# Reading a minibinder's interface with a contact-dependent growth inhibition immunity protein

The starting design is a helical minibinder of 63 residues, modelled with its first and third helices against a contact-dependent growth inhibition system immunity protein from Enterobacterales.

Target: MDADMSKLCEMDNLVVAYFGQDCDIFDPDMDFDNLLNEYLATSHPFNLRMLLANIQEFEQDPDGLAIFSERYKHDFWPDRWDMTAEQWIGIVKERVINNLHTNGHSSELSHF

Starting design: SIREREERNKAQLIVRLQRRLGMSESDVARKLDRFLAEHPQRTYEDFKAVIREFYAQQLAEAQ

Folding the sequences together gives this model.
């Protein structure tokens, strides 16, 4: 297990398993909101914080968007939802942050 | 690197399956590994078909 795989494991899960070309296994409509809602509802807050850390690493790297696009070029085509990769990342980030804030006000797990 | 990508994608689909079903890691390992052994997969598409069948079976058992 090298550092790159460990560093991006949660982003791989969201992009590949929920929004990738194979996501129709579970949700044939591939609706953006349905996919993201499932991810948020079924992921532990620790996983969501790991995703935010993955996003931050892309944001801090001046080549981050290019690296993201190259990593997922065979799996992920956000123009399916009329989005660029940058737009998709921004929407996901905002939704994850809002979800953590909501859980943080209502749960002991919010201390994580 | 097609092989490496497919192995990554298989692993991620299994994680989604675990989360969606609410199964513990040990339950998934036991039930899914047995199911995969009973259904040979020559291609990545075969793997996806087997996962779809497993998911449908688990949903039917939960009803």
């Amino acid at each position: 297990m090298d550092a790159d795989m460990s560093k991006l494991c949660e982003m791989d899960n969201l992009v590949v398993a929920y929004f990738g070309q194979d996501c129709d296994i579970f949700d044939p409509d591939m609706d953006f909101d349905n996919l993201l809602n499932e991810y948020l509802a079924t992921s532990h807050p620790f996983n969501l914080r790991m995703l935010l850390a993955n996003i931050q690493e892309f944001e801090q790297d001046p080549d981050g968007l290019a690296i993201f696009s190259e990593r997922y070029k065979h799996d992920f085509w956000p123009d399916r939802w009329d989005m660029t990769a940058e737009q998709w990342i921004g929407i996901v980030k905002e939704r994850v942050i809002n979800n953590l804030h909501t859980n943080g006000h209502s749960s002991e797990l919010s201390h994580f | 690197s097609i092989r490496e990508r497919e192995e990554r994608n298989k692993a991620q689909l299994i994680v989604r399956l675990q989360r969606r079903l609410g199964m513990s890691e040990s339950d998934v390992a036991r039930k899914l590994d047995r199911f995969l052994a009973e259904h040979p997969q020559r291609t990545y598409e075969d793997f996806k078909a087997v996962i779809r069948e497993f998911y449908a079976q688990q949903l039917a058992e939960a009803q």

Along the binder's first helix, Arg5 and Arg8 pair with target Asp75, Gln12 hydrogen-bonds to target Asn13, and Leu13 rests on target Ala17, Asp22 and Ile25. Binder Arg16 and Arg20 form salt bridges with target Asp27 and Glu38, and Arg19 with target Glu10. The third helix meets the target loop carrying Asp22, Ile25 and Phe26.

All structures and binding effects described here are computed, and none has been measured. Each variant makes substitutions in the binder and is compared with the working design, the best so far, which stays in place until a variant improves on it.

## V15I, R20E and K48R

What happens when V15I and K48R accompany the charge reversal R20E?

Prediction: This variant is predicted to bind more weakly. Binder Arg20 paired with target Asp27 and Glu38, whereas Glu20 puts a negative charge beside Glu38. That repulsion may outweigh Ile15 reaching target Ala17 and Arg48 gaining a salt bridge to target Asp24.

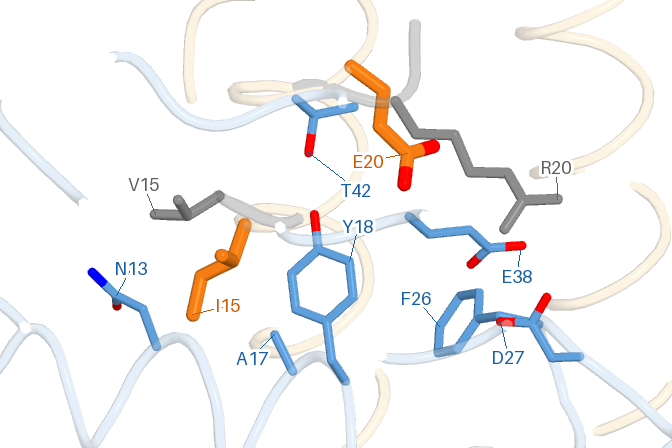
R20E and V15I near target Asn13, Ala17, Asp27 and Glu38, with old side chains gray, new ones orange and target residues blue. In every panel, a dashed line is a polar contact in that particular model; some don't hold up in repeat predictions, and the text doesn't count them.

## L17I and R20P

How does the first helix respond to L17I and R20P?

Prediction: Binding is predicted to be weaker. Binder Ile17 keeps leucine's contact with target Phe26, but Pro20 gives up arginine's salt bridges and touches only target Thr42. Proline also lacks the backbone hydrogen that a helix uses for bonding.

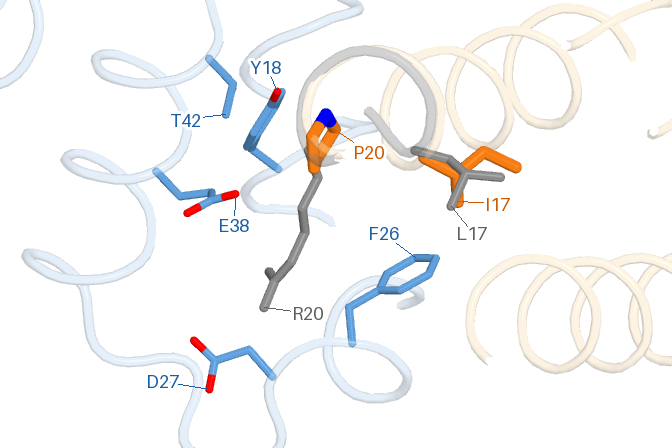
R20P and L17I beside target Phe26, Asp27, Glu38 and Thr42.

## L17V, R19Y and Y44F

What follows from combining L17V, R19Y and Y44F?

Prediction: The variant is predicted to bind far more weakly, and its placement is too uncertain to read new contacts. Tyrosine cannot supply the charge binder Arg19 offered target Glu10, Phe44 lacks the hydroxyl that bonded to target Asp22, and Val17 has less reach toward target Phe26. Any of these could contribute.

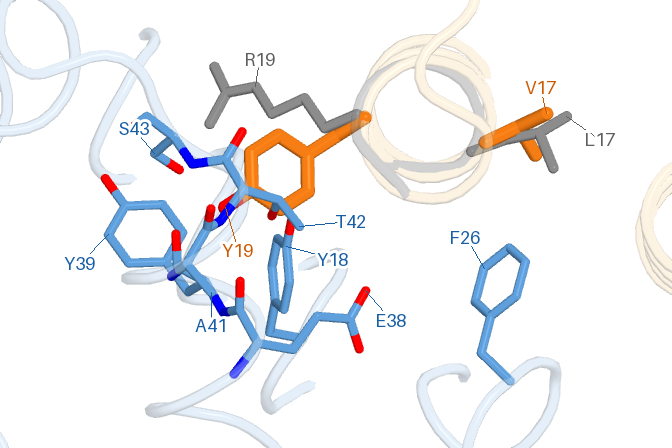
R19Y and L17V laid onto the earlier design's pose, near target Phe26, Thr42 and Ser43.

## R19H and R20E

What if neighbouring arginines change together, through R19H and R20E?

Prediction: Much weaker binding is predicted. Binder His19 hydrogen-bonds to target Tyr18 but loses arginine's links to target Glu10, Asn13 and Ser43. Glu20 still lies against target Phe26 and Glu38, but now shares the latter's charge. Both substitutions remove positive charge facing an acidic surface.

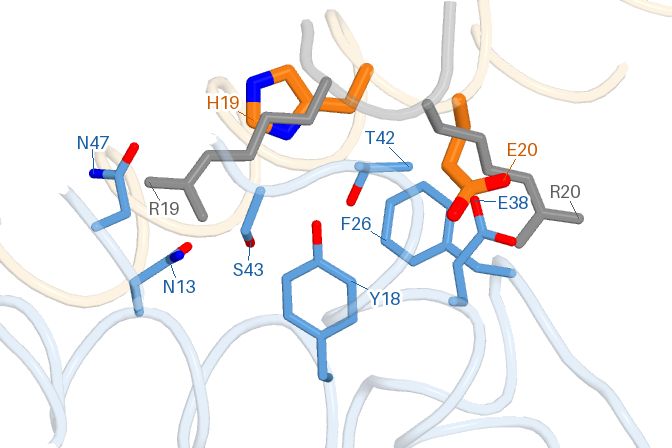
R19H and R20E among target Asn13, Tyr18, Glu38 and Ser43.

## L13R, R16K and R19N

How do L13R, R16K and R19N fare together?

Prediction: They are predicted to weaken binding greatly, and no reliable arrangement emerges. Binder Arg13 brings charge where leucine covered target Ala17 and Ile25. Lys16 stays positive but lacks arginine's broad bonding group, and Asn19 is short and neutral. Their separate effects are unknown.

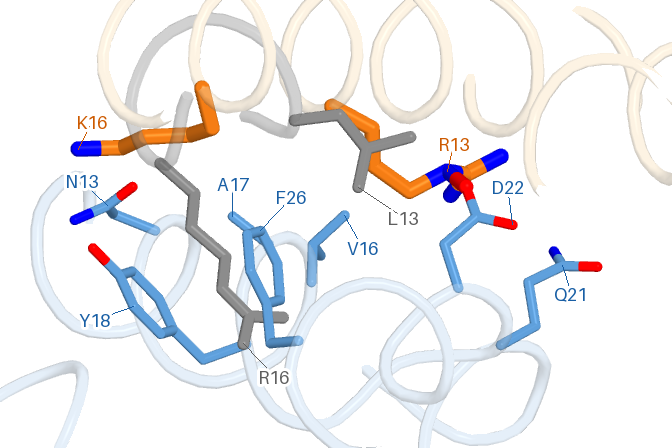
R16K and L13R near target Ala17, Tyr18, Asp22 and Phe26.

## Q12V and R19T

What do the shorter, branched side chains of Q12V and R19T do?

Prediction: The pair is predicted to bind more weakly. Binder Val12 touches target Asn13, Val16 and Ala17 without glutamine's hydrogen bonds to Asn13. Thr19 keeps only the contact with target Thr42. A new salt bridge from binder Arg8 to target Asp12 apparently does not compensate.

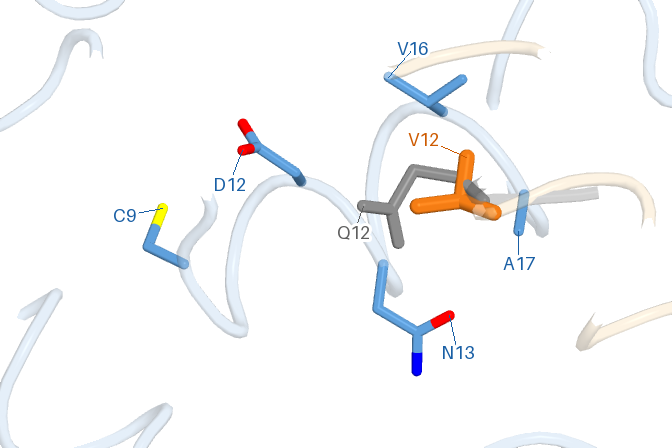
Q12V beside target Asp12, Asn13, Val16 and Ala17.

## R16W, I51M and R52A

Where does R16W lead when joined by I51M and R52A?

Prediction: It leads to a variant predicted to bind more weakly. Binder Trp16 retains the hydrogen bond to target Ala17's backbone and lies against target Tyr18 and Phe26, but cannot form arginine's salt bridges. Met51 settles onto target Ile25 as Ala52 largely withdraws from it.

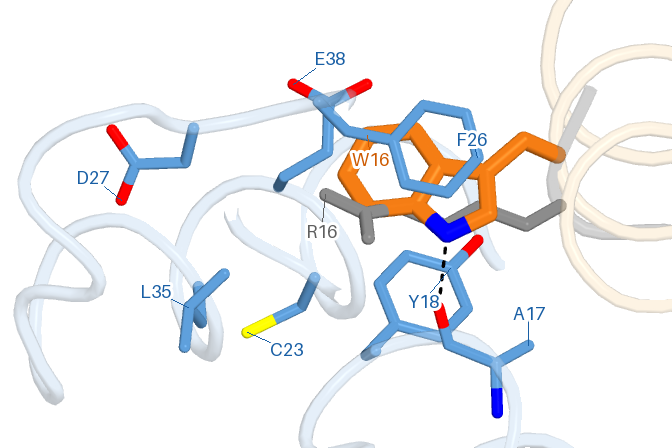
R16W among target Ala17, Tyr18, Phe26, Asp27 and Glu38.

## L13Y, V15L and R16W

And what of R16W alongside L13Y and V15L?

Prediction: This combination is predicted to bind much more weakly. Here binder Trp16 loses the backbone bond to target Ala17 as well as the salt bridges. Tyr13 hydrogen-bonds to target Asp22 but leaves target Ile25, while Leu15 only grazes target Asn13, as valine did. Two bulky rings may fit poorly together.

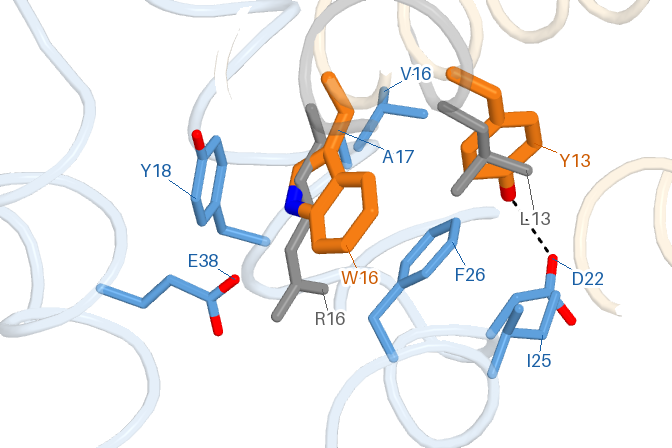
R16W and L13Y against target Ala17, Tyr18, Asp22, Ile25 and Phe26.

## R16L and R20H

How does the interface take R16L and R20H?

Prediction: The variant is predicted to hold the target more weakly. Binder Leu16 still meets target Tyr18 and Phe26, and His20 hydrogen-bonds to target Glu38, but neither forms a salt bridge. Covering the aromatic rings seems insufficient without charge pairing.

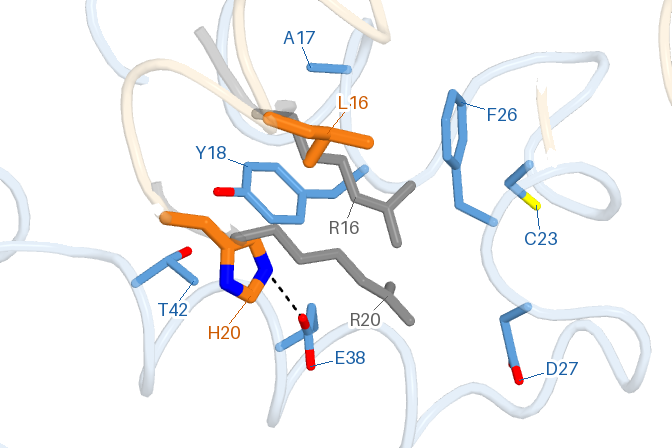
R16L and R20H near target Tyr18, Phe26, Asp27 and Glu38.

## L13E and R52Q

What comes of L13E together with R52Q?

Prediction: Binding is predicted to be far weaker, with no dependable placement. Binder Leu13 and Arg52 both rested on target Ile25. In the old arrangement, Glu13 would bring negative charge to a partly nonpolar patch beside target Asp22, a plausible source of trouble.

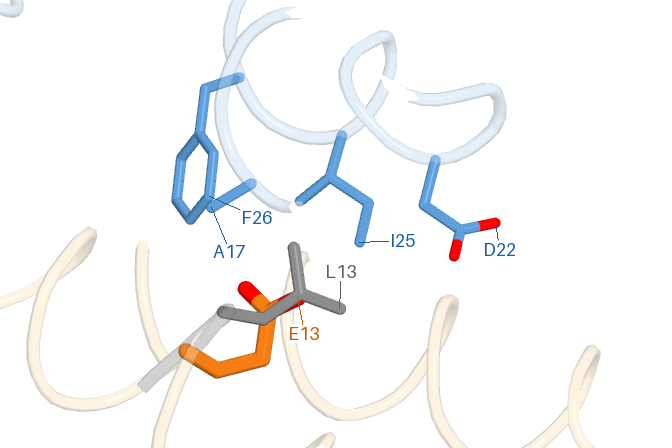
L13E laid onto the earlier design's pose, beside target Ala17, Asp22, Ile25 and Phe26.

## I2D, R19H and R30D

What is the effect of I2D, R19H and R30D?

Prediction: The variant is predicted to bind more weakly. Binder positions 2 and 30 make no lasting target contact before or after. His19 merely brushes target Tyr18, abandoning arginine's partners. That is the likeliest cause, although the added negative charge could matter at a distance.

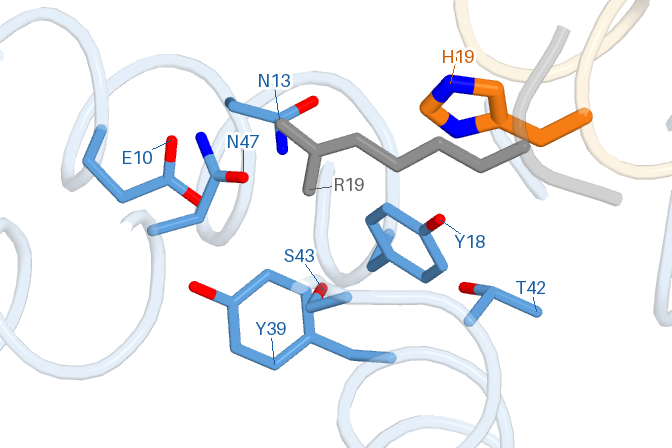
R19H near target Glu10, Asn13, Tyr18 and Ser43.

## Q12E, R16E and Y55W

How do Q12E, R16E and Y55W act in combination?

Prediction: Far weaker binding is predicted, and the model cannot place the binder with confidence. Glu16 reverses the charge that paired with target Asp27 and Glu38, which probably causes repulsion. The effects of Glu12 near target Asn13 and Trp55 near target Phe26 cannot be separated from it.

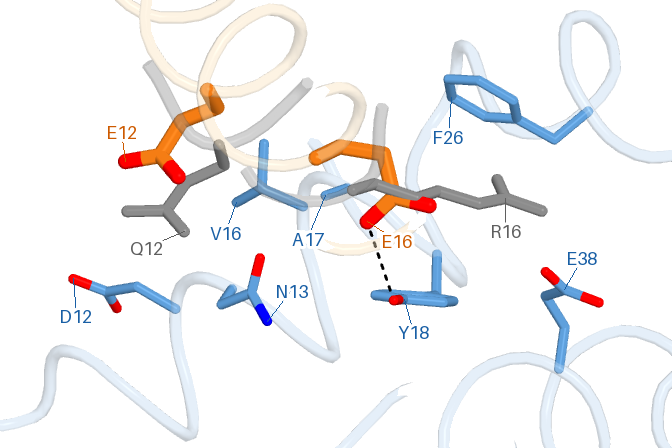
R16E and Q12E near target Asp12, Asn13, Tyr18 and Glu38.

## Q12E, V15I and R20K

What happens when Q12E comes with V15I and R20K?

Prediction: This variant is predicted to bind more tightly and becomes the working design, carrying all three substitutions forward. Binder Glu12 still hydrogen-bonds to target Asn13, despite the like charge of nearby target Asp12. Ile15 only grazes Asn13. Lys20 keeps target Phe26 and the salt bridge to Glu38, but loses Asp27. These contacts do not explain the gain.

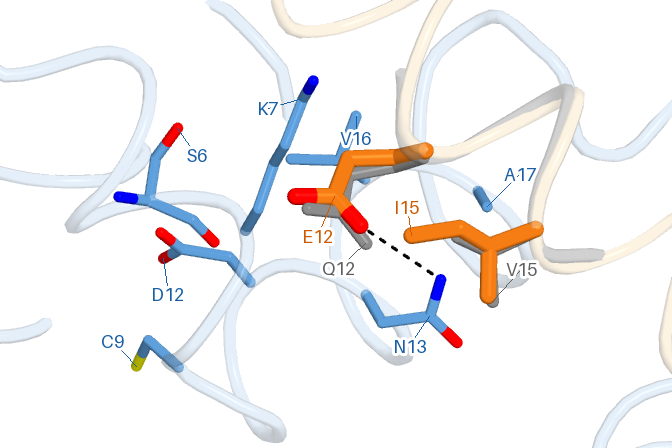
Q12E and V15I beside target Asp12, Asn13, Val16 and Ala17.

## R16L and R19S

What do R16L and R19S do to this working design?

Prediction: They are predicted to make binding much weaker, leaving the binder's position uncertain. Neither leucine nor serine can replace the salt bridges from binder Arg16 to target Glu38 and from Arg19 to target Glu10, which may anchor the helix.

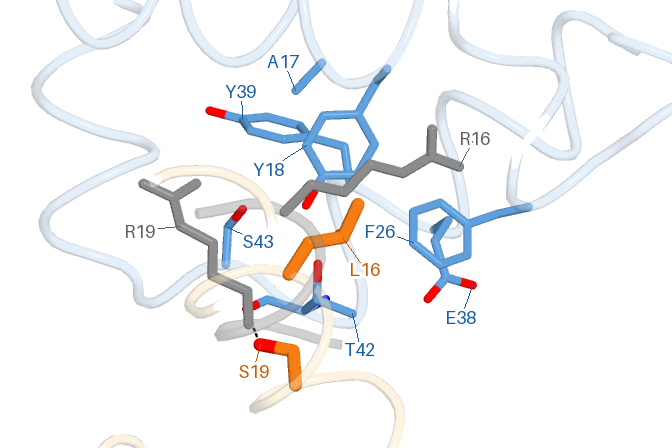
R16L and R19S near target Tyr18, Phe26, Glu38 and Ser43.

## E12Q, Q18P and R19H

What results from E12Q, Q18P and R19H?

Prediction: The variant is predicted to bind far more weakly. Binder Gln12 still hydrogen-bonds to target Asn13, but His19 lies on target Glu38 and Thr42 without reaching Glu10. Pro18 has no lasting target contact, yet may distort the helix. New salt bridges to target Asp24 and Asp27 evidently fall short.

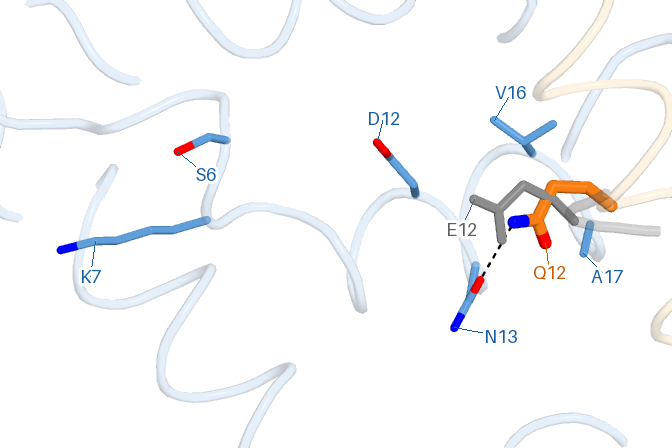
E12Q near target Asp12, Asn13, Val16 and Ala17.

## F47W and A56L

What do F47W and A56L, both in the third helix, bring?

Prediction: The variant is predicted to bind more tightly, so both substitutions enter the working design. Neither position touches the target steadily, before or after. Elsewhere, binder Arg16 and Arg52 gain hydrogen bonds to the backbone of target Cys23 and Ile25, respectively, while Arg19 loses its bond to target Asn13. The larger side chains may adjust the binder's own packing, but that is an inference.

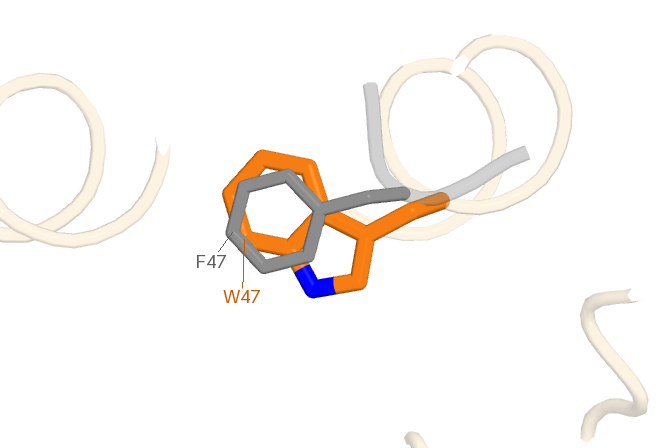
F47W, with no target residue close enough to be drawn.

## E12Q and K20R

What if E12Q and K20R restore two starting residues?

Prediction: The restored pair is predicted to bind much more weakly. Binder Gln12 bonds well with target Asn13 and Arg20 regains target Asp27, while Ile15 slips off Asn13. The contacts hardly explain so large a drop. The result supports Glu12 and Lys20 as a pair without singling out either.

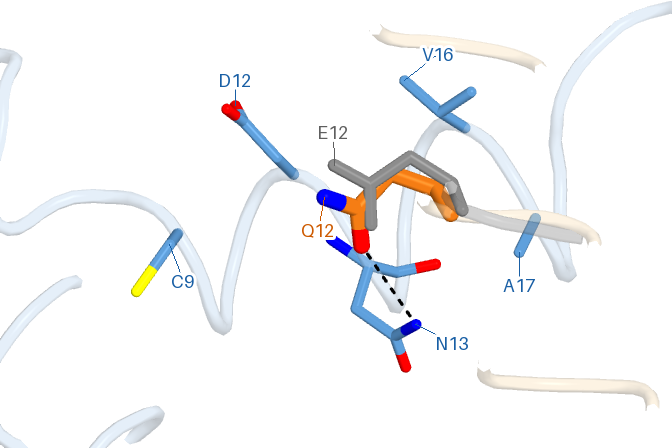
E12Q beside target Cys9, Asp12, Asn13 and Val16.

## R19S and K20H

How does the design respond to R19S and K20H?

Prediction: Its predicted binding is far weaker. Binder Ser19 keeps only target Thr42, and His20 exchanges the salt bridge to target Glu38 for a hydrogen bond. The binder shifts, and its Arg8 loses target Asp75, suggesting that these charges help position the whole helix.

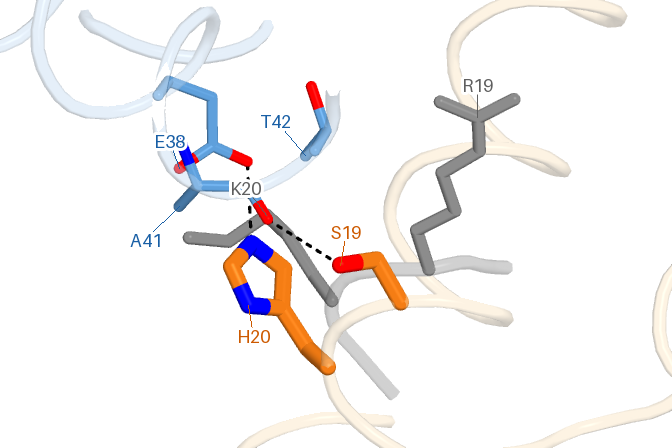
R19S and K20H near target Glu38, Ala41 and Thr42, with the old binder laid onto the new pose.

## E12Q and K20E

What happens when E12Q is paired with K20E?

Prediction: This variant is predicted to bind much more weakly. Binder Glu20 leaves target Phe26 and Glu38 for Thr42, plausibly through repulsion. The binder moves, with Gln12 leaving target Asn13 to bond with the backbone of target Val16, and Leu13 losing target Ala17.

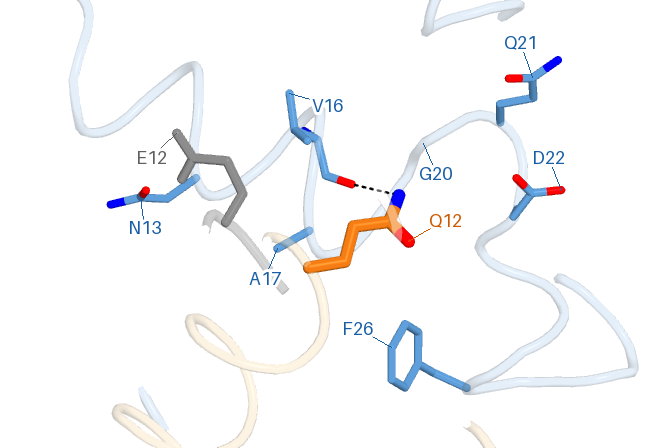
E12Q near target Asn13, Val16, Ala17 and Phe26.

## The overall best design

The best design carries Q12E, V15I, R20K, F47W and A56L. It is predicted to bind far more tightly than the start, and its interface is modelled with confidence.

Final design: SIREREERNKAELIIRLQRKLGMSESDVARKLDRFLAEHPQRTYEDWKAVIREFYLQQLAEAQ

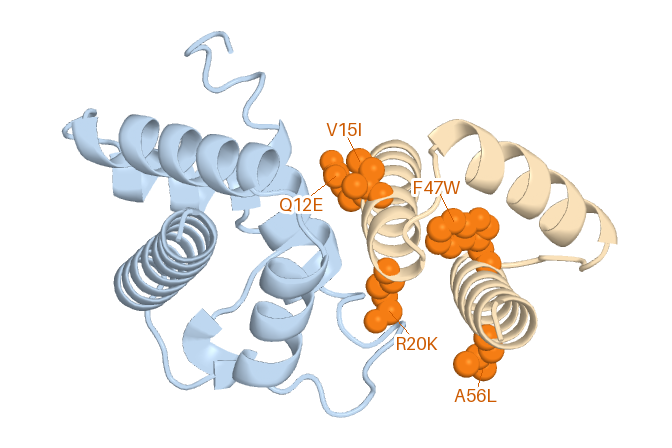
The whole final complex, with the target pale blue, the binder pale orange and side chains that differ from the start as orange spheres.

## What this target wants

The predictions favor long, positive side chains facing the target's acids: binder Arg16 and Lys20 at target Glu38, and Arg19 at target Glu10. Arg16 also bonds to the target backbone and lies against target Tyr18 and Phe26. Every variant replacing Arg16 or Arg19 fares worse, though always with other substitutions present.

At binder position 12, the predictions favor hydrogen bonding to target Asn13, with glutamate preferred when paired with Lys20. Binder Leu13, Leu17, Ile51 and Tyr55 supply nonpolar cover for the patch formed by target Ala17, Ile25 and Phe26. Around it, binder Tyr44 and Lys48 engage target Asp22, and Arg8 pairs with target Asp75. Trp47 and Leu56 are favored together despite making no steady target contact.

The predictions argue against removing or reversing positive charge at binder positions 16, 19 and 20, placing charge or a bulky ring at 13, and putting proline in the first helix.